# Side-chain preferences of a minibinder against a DUF192 protein

The binder covered a mixed surface of a DUF192 domain-containing protein from Gammaproteobacteria: an arginine-rich helix, a following loop bearing a phenylalanine, and a neighbouring stretch containing methionine and tryptophan.

Target sequence: MKKPSQISAHKSLKFFLISSLFFPATAFTEPKIINLKSILPNIEVADNFSSRRRGLMFRSSLQPNTGMLFVWEDYTPRCMWMKNTKIPLSIAFMSKEKEILEIYDMVPMSEASTCSKNKSAFALEVNKGWFKEHNISIGHIIDF

Starting binder, 63 residues: VNARDEPLTPFGLRELLADLREQYGSARFRILEVRRDRRGRVVFARIRVDGQEYQLEVDEAAR

Predicted complex (target, then binder):
Amino acid sequence: MKKPSQISAHKSLKFFLISSLFFPATAFTEPKIINLKSILPNIEVADNFSSRRRGLMFRSSLQPNTGMLFVWEDYTPRCMWMKNTKIPLSIAFMSKEKEILEIYDMVPMSEASTCSKNKSAFALEVNKGWFKEHNISIGHIIDF
Amino acid sequence: VNARDEPLTPFGLRELLADLREQYGSARFRILEVRRDRRGRVVFARIRVDGQEYQLEVDEAAR
């Protein structure tokens, strides 16, 4: 049995065919619009200094069907923290078109900043894991 | 929202304490201690919410 030149054929493959597998994944994805009230019927709104600063501080729990929507009038990057916040949370930062740009999990009681890299007009805080549970990810648009 | 985006000023702390008192009521919320600056503005508060103590302090850059 010959051991053909399979080894040499292996060498010639690394050039670039590699690039033949660079399909534009984005070409197969379409914007998905999420009706927020249908899956999160209880939304608390934080739209002024006091409510945004307080957030979910001091609470022992957040009901599974409840979240907090942070609303700003300006359009800048945002920094959030978990100071005095005992509930494990996930946060989504959204553009002014309500598109999810970034999602993070946040550690209870941590004073470390969780800052968006993008400008954000809205943020949604929910129980940790809620976005994954509902198959919500970056690129989805939240209708609220 | 953290101190970088919306720093807590003495005025902001007064508003936050009023918000907490309204939200929780006297049975669930109590101010245990305040400290004031030279102008008499509250710059620190130790509070109790639902039996647990917390500290609120004006952010250093906003004093």
């Amino acid at each position: 049995m010959k051991k053909p030149s399979q080894i040499s054929a292996h060498k010639s493959l690394k050039f670039f065919l590699i690039s033949s597998l660079f399909f534009p994944a984005t070409a197969f994805t379409e914007p998905k619009i999420i009706n927020l009230k249908s899956i999160l019927p209880n939304i608390e709104v934080a739209d002024n200094f006091s409510s945004r600063r307080r957030g979910l501080m001091f609470r022992s729990s957040l009901q599974p069907n409840t979240g907090m929507l942070f609303v700003w009038e300006d359009y800048t990057p945002r920094c959030m923290w978990m100071k005095n916040t005992k509930i494990p949370l996930s946060i989504a930062f959204m553009s002014k078109e309500k598109e999810i740009l970034e999602i993070y999990d946040m550690v209870p009681m941590s004073e470390a900043s969780t800052c968006s890299k993008n400008k954000s007009a809205f943020a949604l805080e929910v129980n940790k894991g809620w976005f994954k549970e509902h198959n919500i990810s970056i690129g989805h648009i939240i209708d609220f | 929202v953290n101190a970088r985006d919306e720093p807590l000023t003495p005025f902001g702390l007064r508003e936050l304490l009023a918000d907490l008192r309204e939200q929780y009521g006297s049975a669930r919320f109590r101010i245990l201690e305040v400290r004031r600056d030279r102008r008499g503005r509250v710059v620190f508060a130790r509070i109790r919410v639902d039996g647990q103590e917390y500290q609120l302090e004006v952010d250093e850059a906003a004093r």

The binder's N-terminal loop lay along target Arg78 to Met80 and against the helix, while its own first helix and two strands gathered around target Arg54 and Phe58. Every structure and binding verdict here came from computation, not experiment. Each variant was built from and compared with the best design so far, called the template.

## 1. Leu8→Phe and Tyr54→His

This pair made a far poorer predicted binder. Phe8 still rested on target Phe49 and Arg53, but binder Glu6 and Asp59 lost their polar links to that arginine, perhaps displaced by the ring. His54 hydrogen-bonded to target Asn84 instead of Lys86. Either substitution could have been responsible.

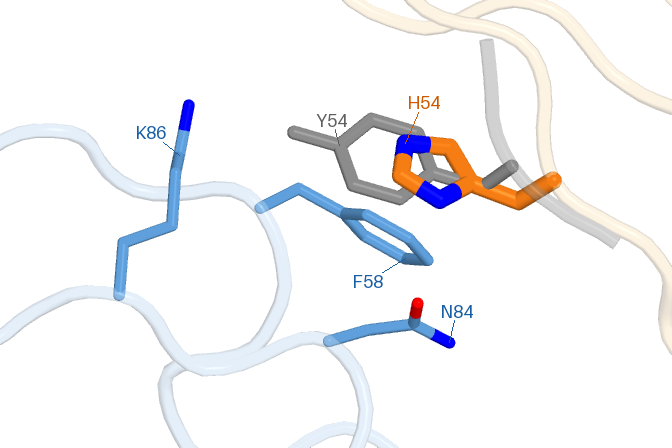
Tyr54→His, with the old side chain gray, the new one orange, and target Phe58, Asn84 and Lys86 blue. Each close-up shows one of several predicted models, with close polar atoms joined by dashes; the description keeps to bonds found in a majority of the models.

## 2. Glu6→Trp and Asp59→Glu

These substitutions were expected to reduce affinity sharply. Glu6 had formed a salt bridge with target Arg52 and a hydrogen bond to Trp72, while Asp59 had paired with target Arg53. A bulky, uncharged indole may have suited this basic patch badly, but the variant could not be placed reliably.

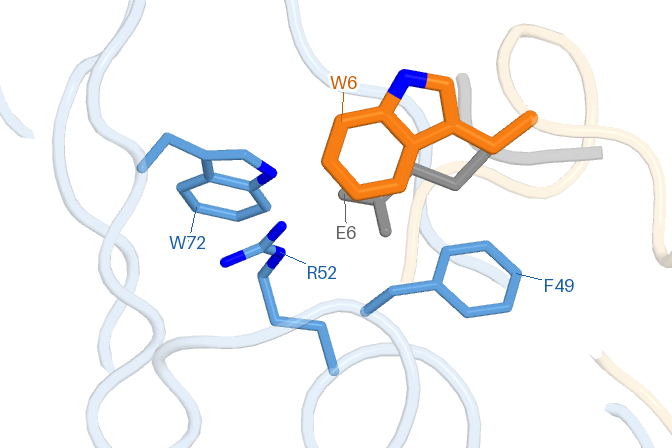
Glu6→Trp beside target Phe49, Arg52 and Trp72.

## 3. Leu8→Val and Leu16→Gln

The result was a much poorer predicted binder, with no dependable pose. Leu8 had lain against target Phe49 and Arg53, and Leu16 against target Arg54. Shortening one leucine and making the other polar plausibly weakened the nonpolar cover over that helix.

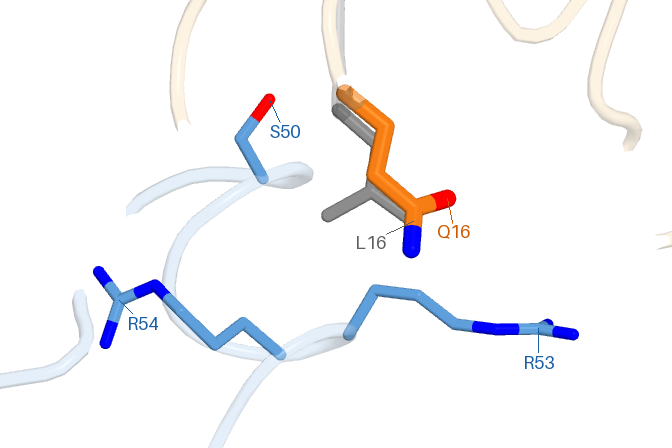
Leu16→Gln, laid onto the earlier design's pose, with target Ser50, Arg53 and Arg54.

## 4. Asn2→Ala and Gln23→Lys

This variant was a better predicted binder and became the template. Where Asn2 had only grazed the surface, Ala2 touched target Met57 and made a backbone-to-backbone hydrogen bond with Trp81. Binder Ala3 and Arg4 gained packing against target Met80 and Ser113, respectively, although binder Glu6 lost its salt bridge.

Lys23 stayed against target Arg54 but gave up glutamine's hydrogen bond and brought positive charge near target Arg54 and Arg59. A better-seated N-terminus therefore seemed the likelier benefit, though neither substitution was tested alone.

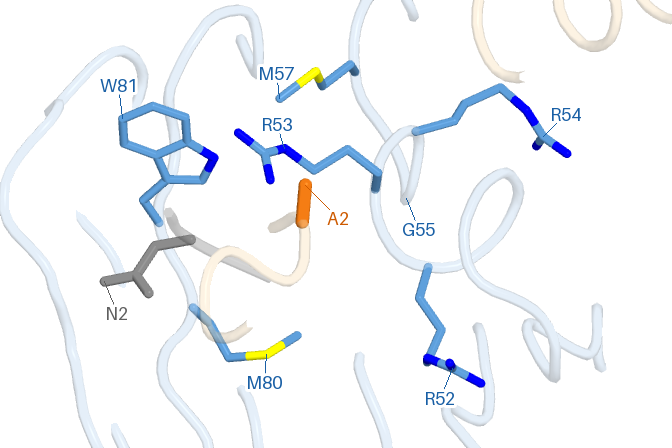
Asn2→Ala, with the old binder laid onto the new pose, near target Arg53, Met57, Met80 and Trp81.

## 5. Glu6→Gln and Lys23→Asn

Together these were expected to reduce affinity greatly, and no trustworthy pose emerged. Glu6 had bonded to target Arg53 through its backbone, which glutamine could also do, and Lys23 had sat near like charges. Those contacts did not explain the loss.

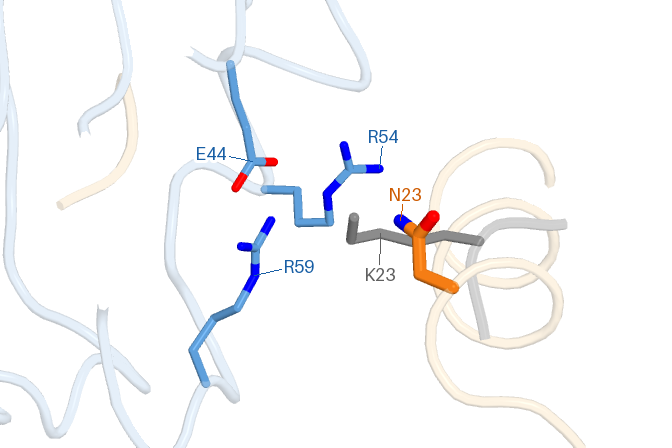
Lys23→Asn near target Glu44, Arg54 and Arg59.

## 6. Glu6→Met and Leu20→Ala

A far poorer predicted binder resulted. Met6 leaned on target Phe49 but lacked the backbone bond to Arg53. Ala20 still touched target Phe58 but no longer reached Arg54, and binder Asp5 lost its salt bridge to target Arg78. New packing by binder Leu16, Asp19 and Tyr24 apparently did not compensate.

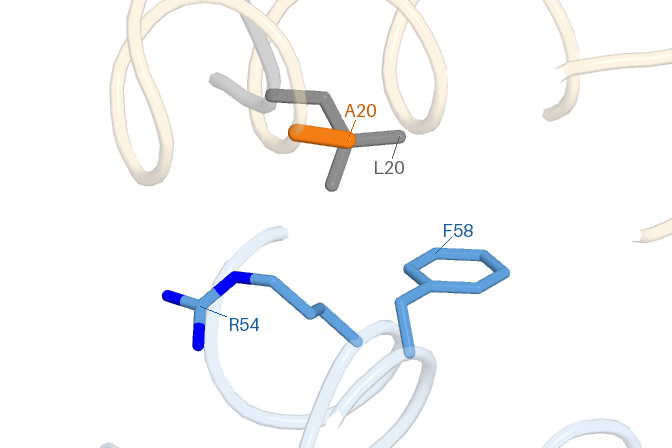
Leu20→Ala with target Arg54 and Phe58.

## 7. Val1→Ala and Val49→Ile

These substitutions were expected to enhance affinity, and both were carried into the new template. Ala1 kept valine's backbone hydrogen bonds to target Leu56 and Glu125 and its packing against Met80 and Met106, while shedding contact with Phe70, Trp81 and Met82. The terminus thus seemed to depend more on backbone than on bulk. Ile49 met target Phe58 as valine had, and its extra carbon may have improved the fit, but the contacts did not reveal which change helped.

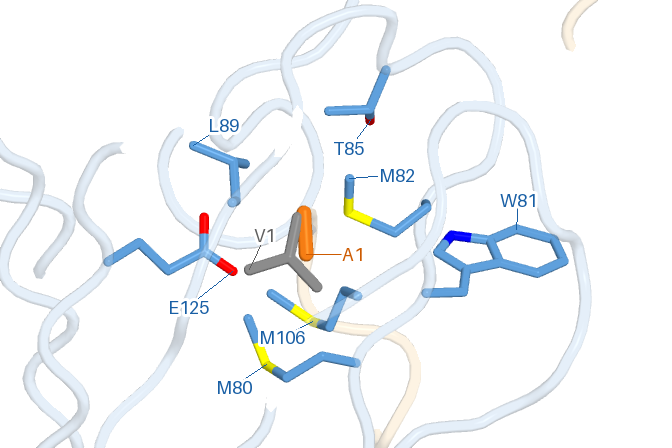
Val1→Ala among target Met80, Trp81, Met82, Met106 and Glu125.

## 8. Leu20→Arg and Tyr54→Glu

This variant was a much poorer predicted binder. Both original residues had pressed against target Phe58. Arg20 retained only the contact with target Arg54, while Glu54 scarcely reached target Phe58 or Asn84. Charged groups were probably poor replacements for the hydrophobic surfaces around the phenyl ring.

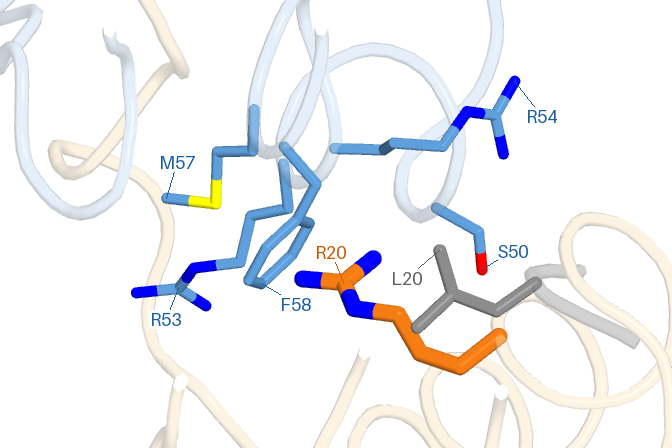
Leu20→Arg near target Arg53, Arg54, Met57 and Phe58.

## 9. Leu16→Gln and Ile47→Trp

The combination was expected to reduce affinity substantially, and its position on the target was uncertain. Leu16 had contacted target Arg54, and Ile47 target Phe58. Tryptophan may have been too large here. Glutamine at position 16 had now twice accompanied an unreliable pose, though never as the sole substitution.

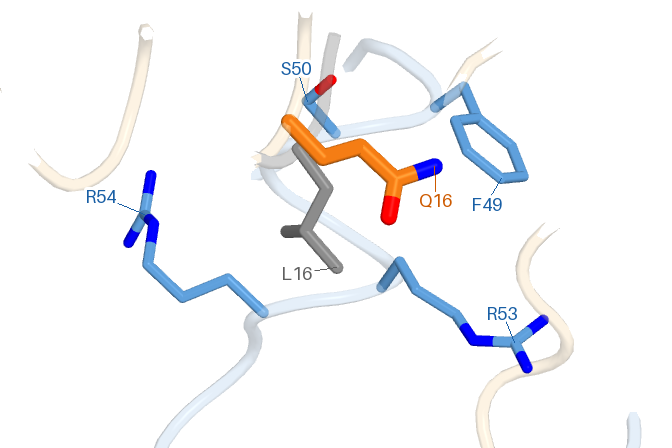
Leu16→Gln, laid onto the earlier design's pose, with target Phe49, Ser50, Arg53 and Arg54.

## 10. Leu8→Asp and Arg63→Ala

These changes gave a far poorer predicted binder. Asp8 abandoned leucine's contacts with target Phe49 and Arg53, and binder Asp5 and Glu6 lost their bonds to target Arg78 and Arg53, respectively. Binder position 63 made no lasting contact in either form, so losing the hydrophobic anchor at position 8 was the more likely cause.

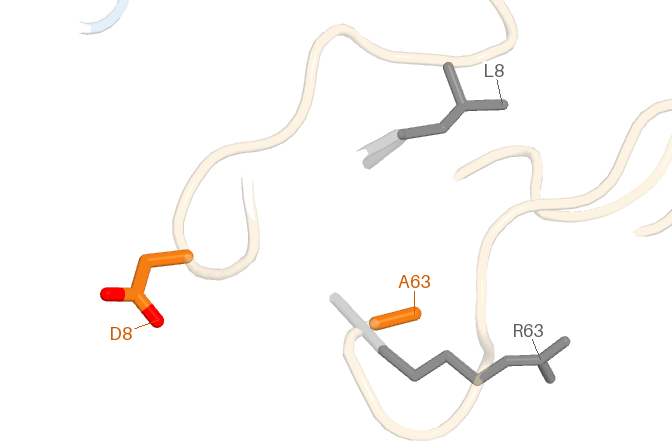
Leu8→Asp and Arg63→Ala, with the old binder laid onto the new pose and no target residue near enough to draw.

## 11. Leu56→Val and Asp59→Glu

This pair was expected to reduce affinity steeply. Val56 gained packing against target Phe58, and Glu59 kept the salt bridge to target Arg53 while reaching Trp81. However, binder Ala3 and Asp5 lost packing against target Met80 and Cys79. A disturbed N-terminal loop was possible, but the contacts hardly explained so large a drop.

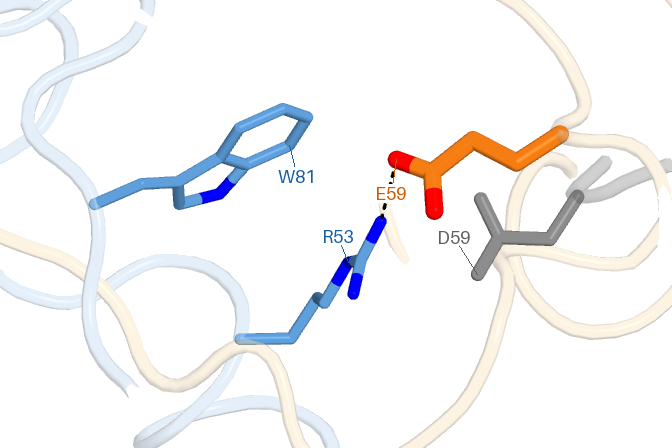
Asp59→Glu with target Arg53 and Trp81.

## 12. Ala3→Ser and Arg4→Asn

Predicted affinity was essentially unchanged, and the template was retained. Ser3 preserved the backbone bond to target Arg52, though not the contact with Met80. Asn4, like arginine, bonded to target Cys79 and Ser113 and lay along Cys79 to Trp81. Reliance on main-chain pairing may have made these positions tolerant, although binder Asp5 lost its own backbone bond.

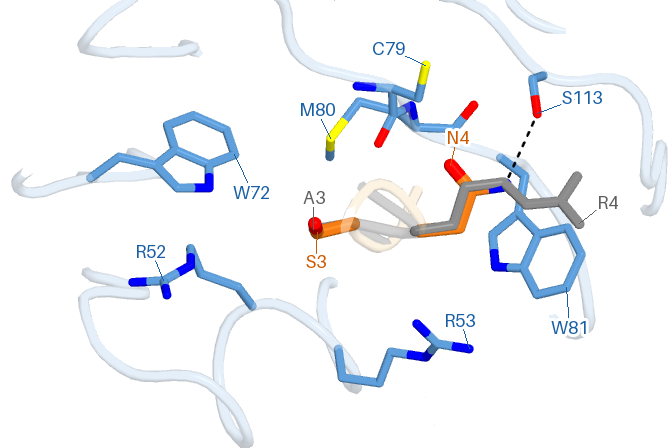
Arg4→Asn and Ala3→Ser with target Arg52, Cys79, Met80, Trp81 and Ser113.

## 13. Asp19→Glu and Tyr24→Asn

The variant was a far poorer predicted binder. Glu19 kept the salt bridge to target Arg54 but left Ser50, and Asn24 lost tyrosine's faint contact around target Phe58. Binder Asp5 also loosened from target Arg78 and Cys79, suggesting that the changes had shifted the wider interface.

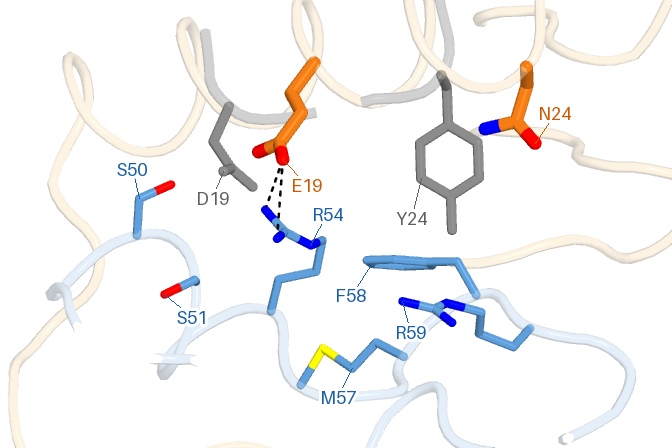
Asp19→Glu and Tyr24→Asn near target Ser50, Arg54, Met57, Phe58 and Arg59.

## 14. Pro7→Leu and Leu16→Ile

A large reduction in affinity was expected from this pair. Ile16 met target Ser50 and Arg53 instead of Arg54, while binder position 7 stayed marginal. Binder Ala3 and Asp5 lost contacts along target Arg78 to Met80. Either the loss of proline's rigidity or isoleucine's different branching could have unsettled the binder's loop.

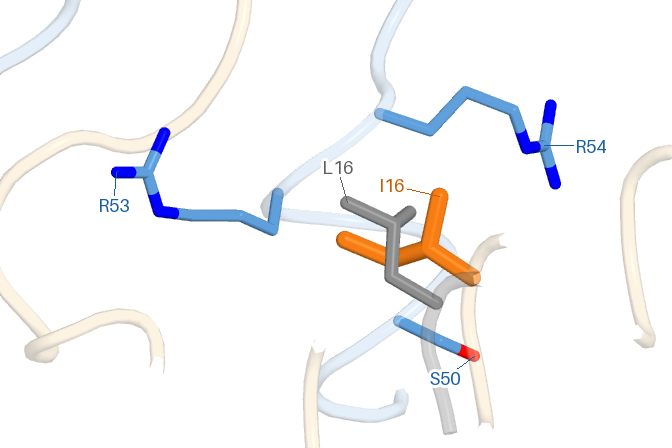
Leu16→Ile beside target Ser50, Arg53 and Arg54.

## 15. Lys23→Arg and Tyr24→Phe

This was a comparable predicted binder, so neither substitution was adopted. Arg23 added a salt bridge to target Glu44 but remained near the positive charges of target Arg54 and Arg59. Phe24 settled against target Phe58, which tyrosine had only brushed. The added contacts brought no evident net gain.

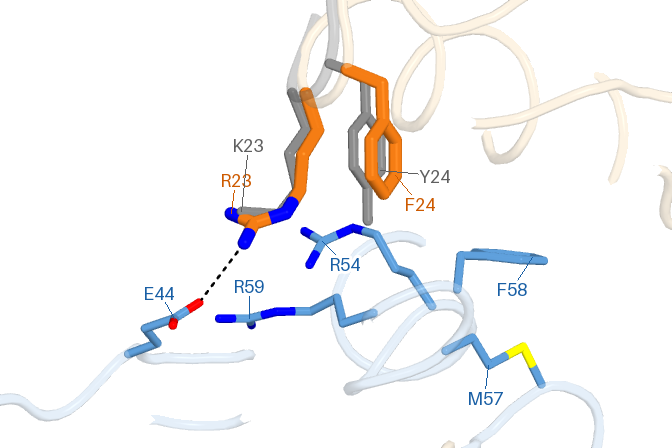
Lys23→Arg and Tyr24→Phe with target Glu44, Arg54, Phe58 and Arg59.

## 16. Asp19→Asn and Lys23→Arg

These substitutions were expected to reduce affinity severely. Neutral Asn19 lost the salt bridge to target Arg54 and most contact with Ser50. Arg23 again reached target Glu44 but no longer lay against Arg54, and binder Glu6 and Glu15 lost backbone bonds to the target helix. Since Arg23 had been tolerated alongside Phe24, removing the charge at position 19 was the stronger suspect.

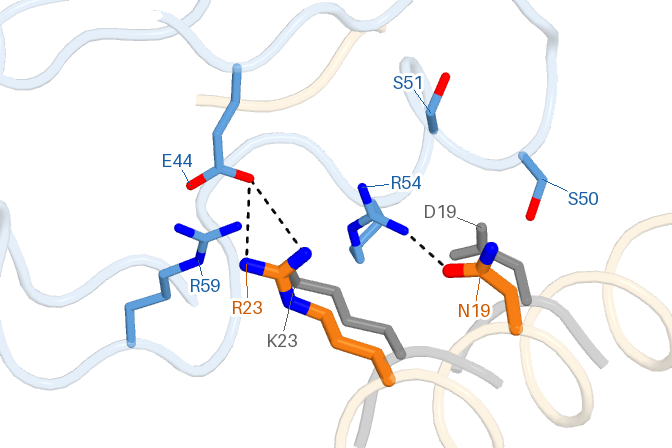
Lys23→Arg and Asp19→Asn near target Glu44, Ser50, Arg54 and Arg59.

## The final design and the target's preferences

The best design was variant 7, a far better predicted binder than the start. It carried Val1→Ala, Asn2→Ala, Gln23→Lys and Val49→Ile.

Final sequence: AAARDEPLTPFGLRELLADLREKYGSARFRILEVRRDRRGRVVFARIRIDGQEYQLEVDEAAR

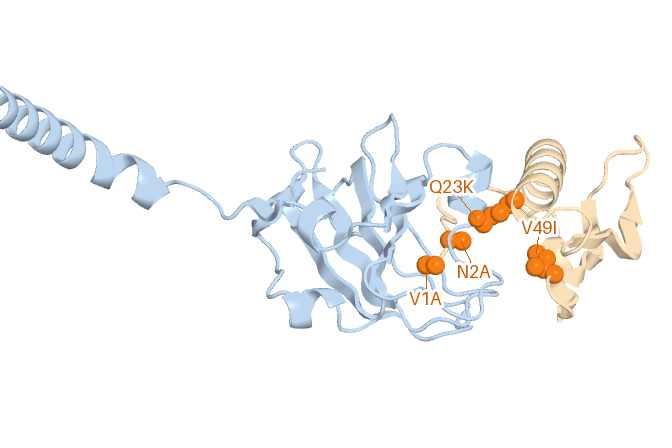
The final complex, with the target pale blue, the binder pale orange, and side chains that differ from the start as orange spheres.

Because substitutions came in pairs, preferences at single positions remained inferences. The predictions favored small residues at binder positions 1 and 2, within an N-terminal segment whose backbone bonded to target Arg52, Leu56, Cys79 and Trp81. Binder positions 3, 4, 23 and 24 allowed some variation.

Against the target's basic helix, the predictions favored leucines at binder positions 8 and 16, glutamate at 6, and aspartates at 19 and 59 to pair with target Arg54 and Arg53. Around target Phe58, they favored a hydrophobic cluster of binder Leu20, Ile47, Ile49 and Tyr54.

Changes to avoid, on this computed evidence, included adding charge or much bulk to that cluster, making the leucines polar, and neutralizing or lengthening the acids. Even conservative pairs fared badly when the modelled N-terminal loop lost packing along target Arg78 to Met80.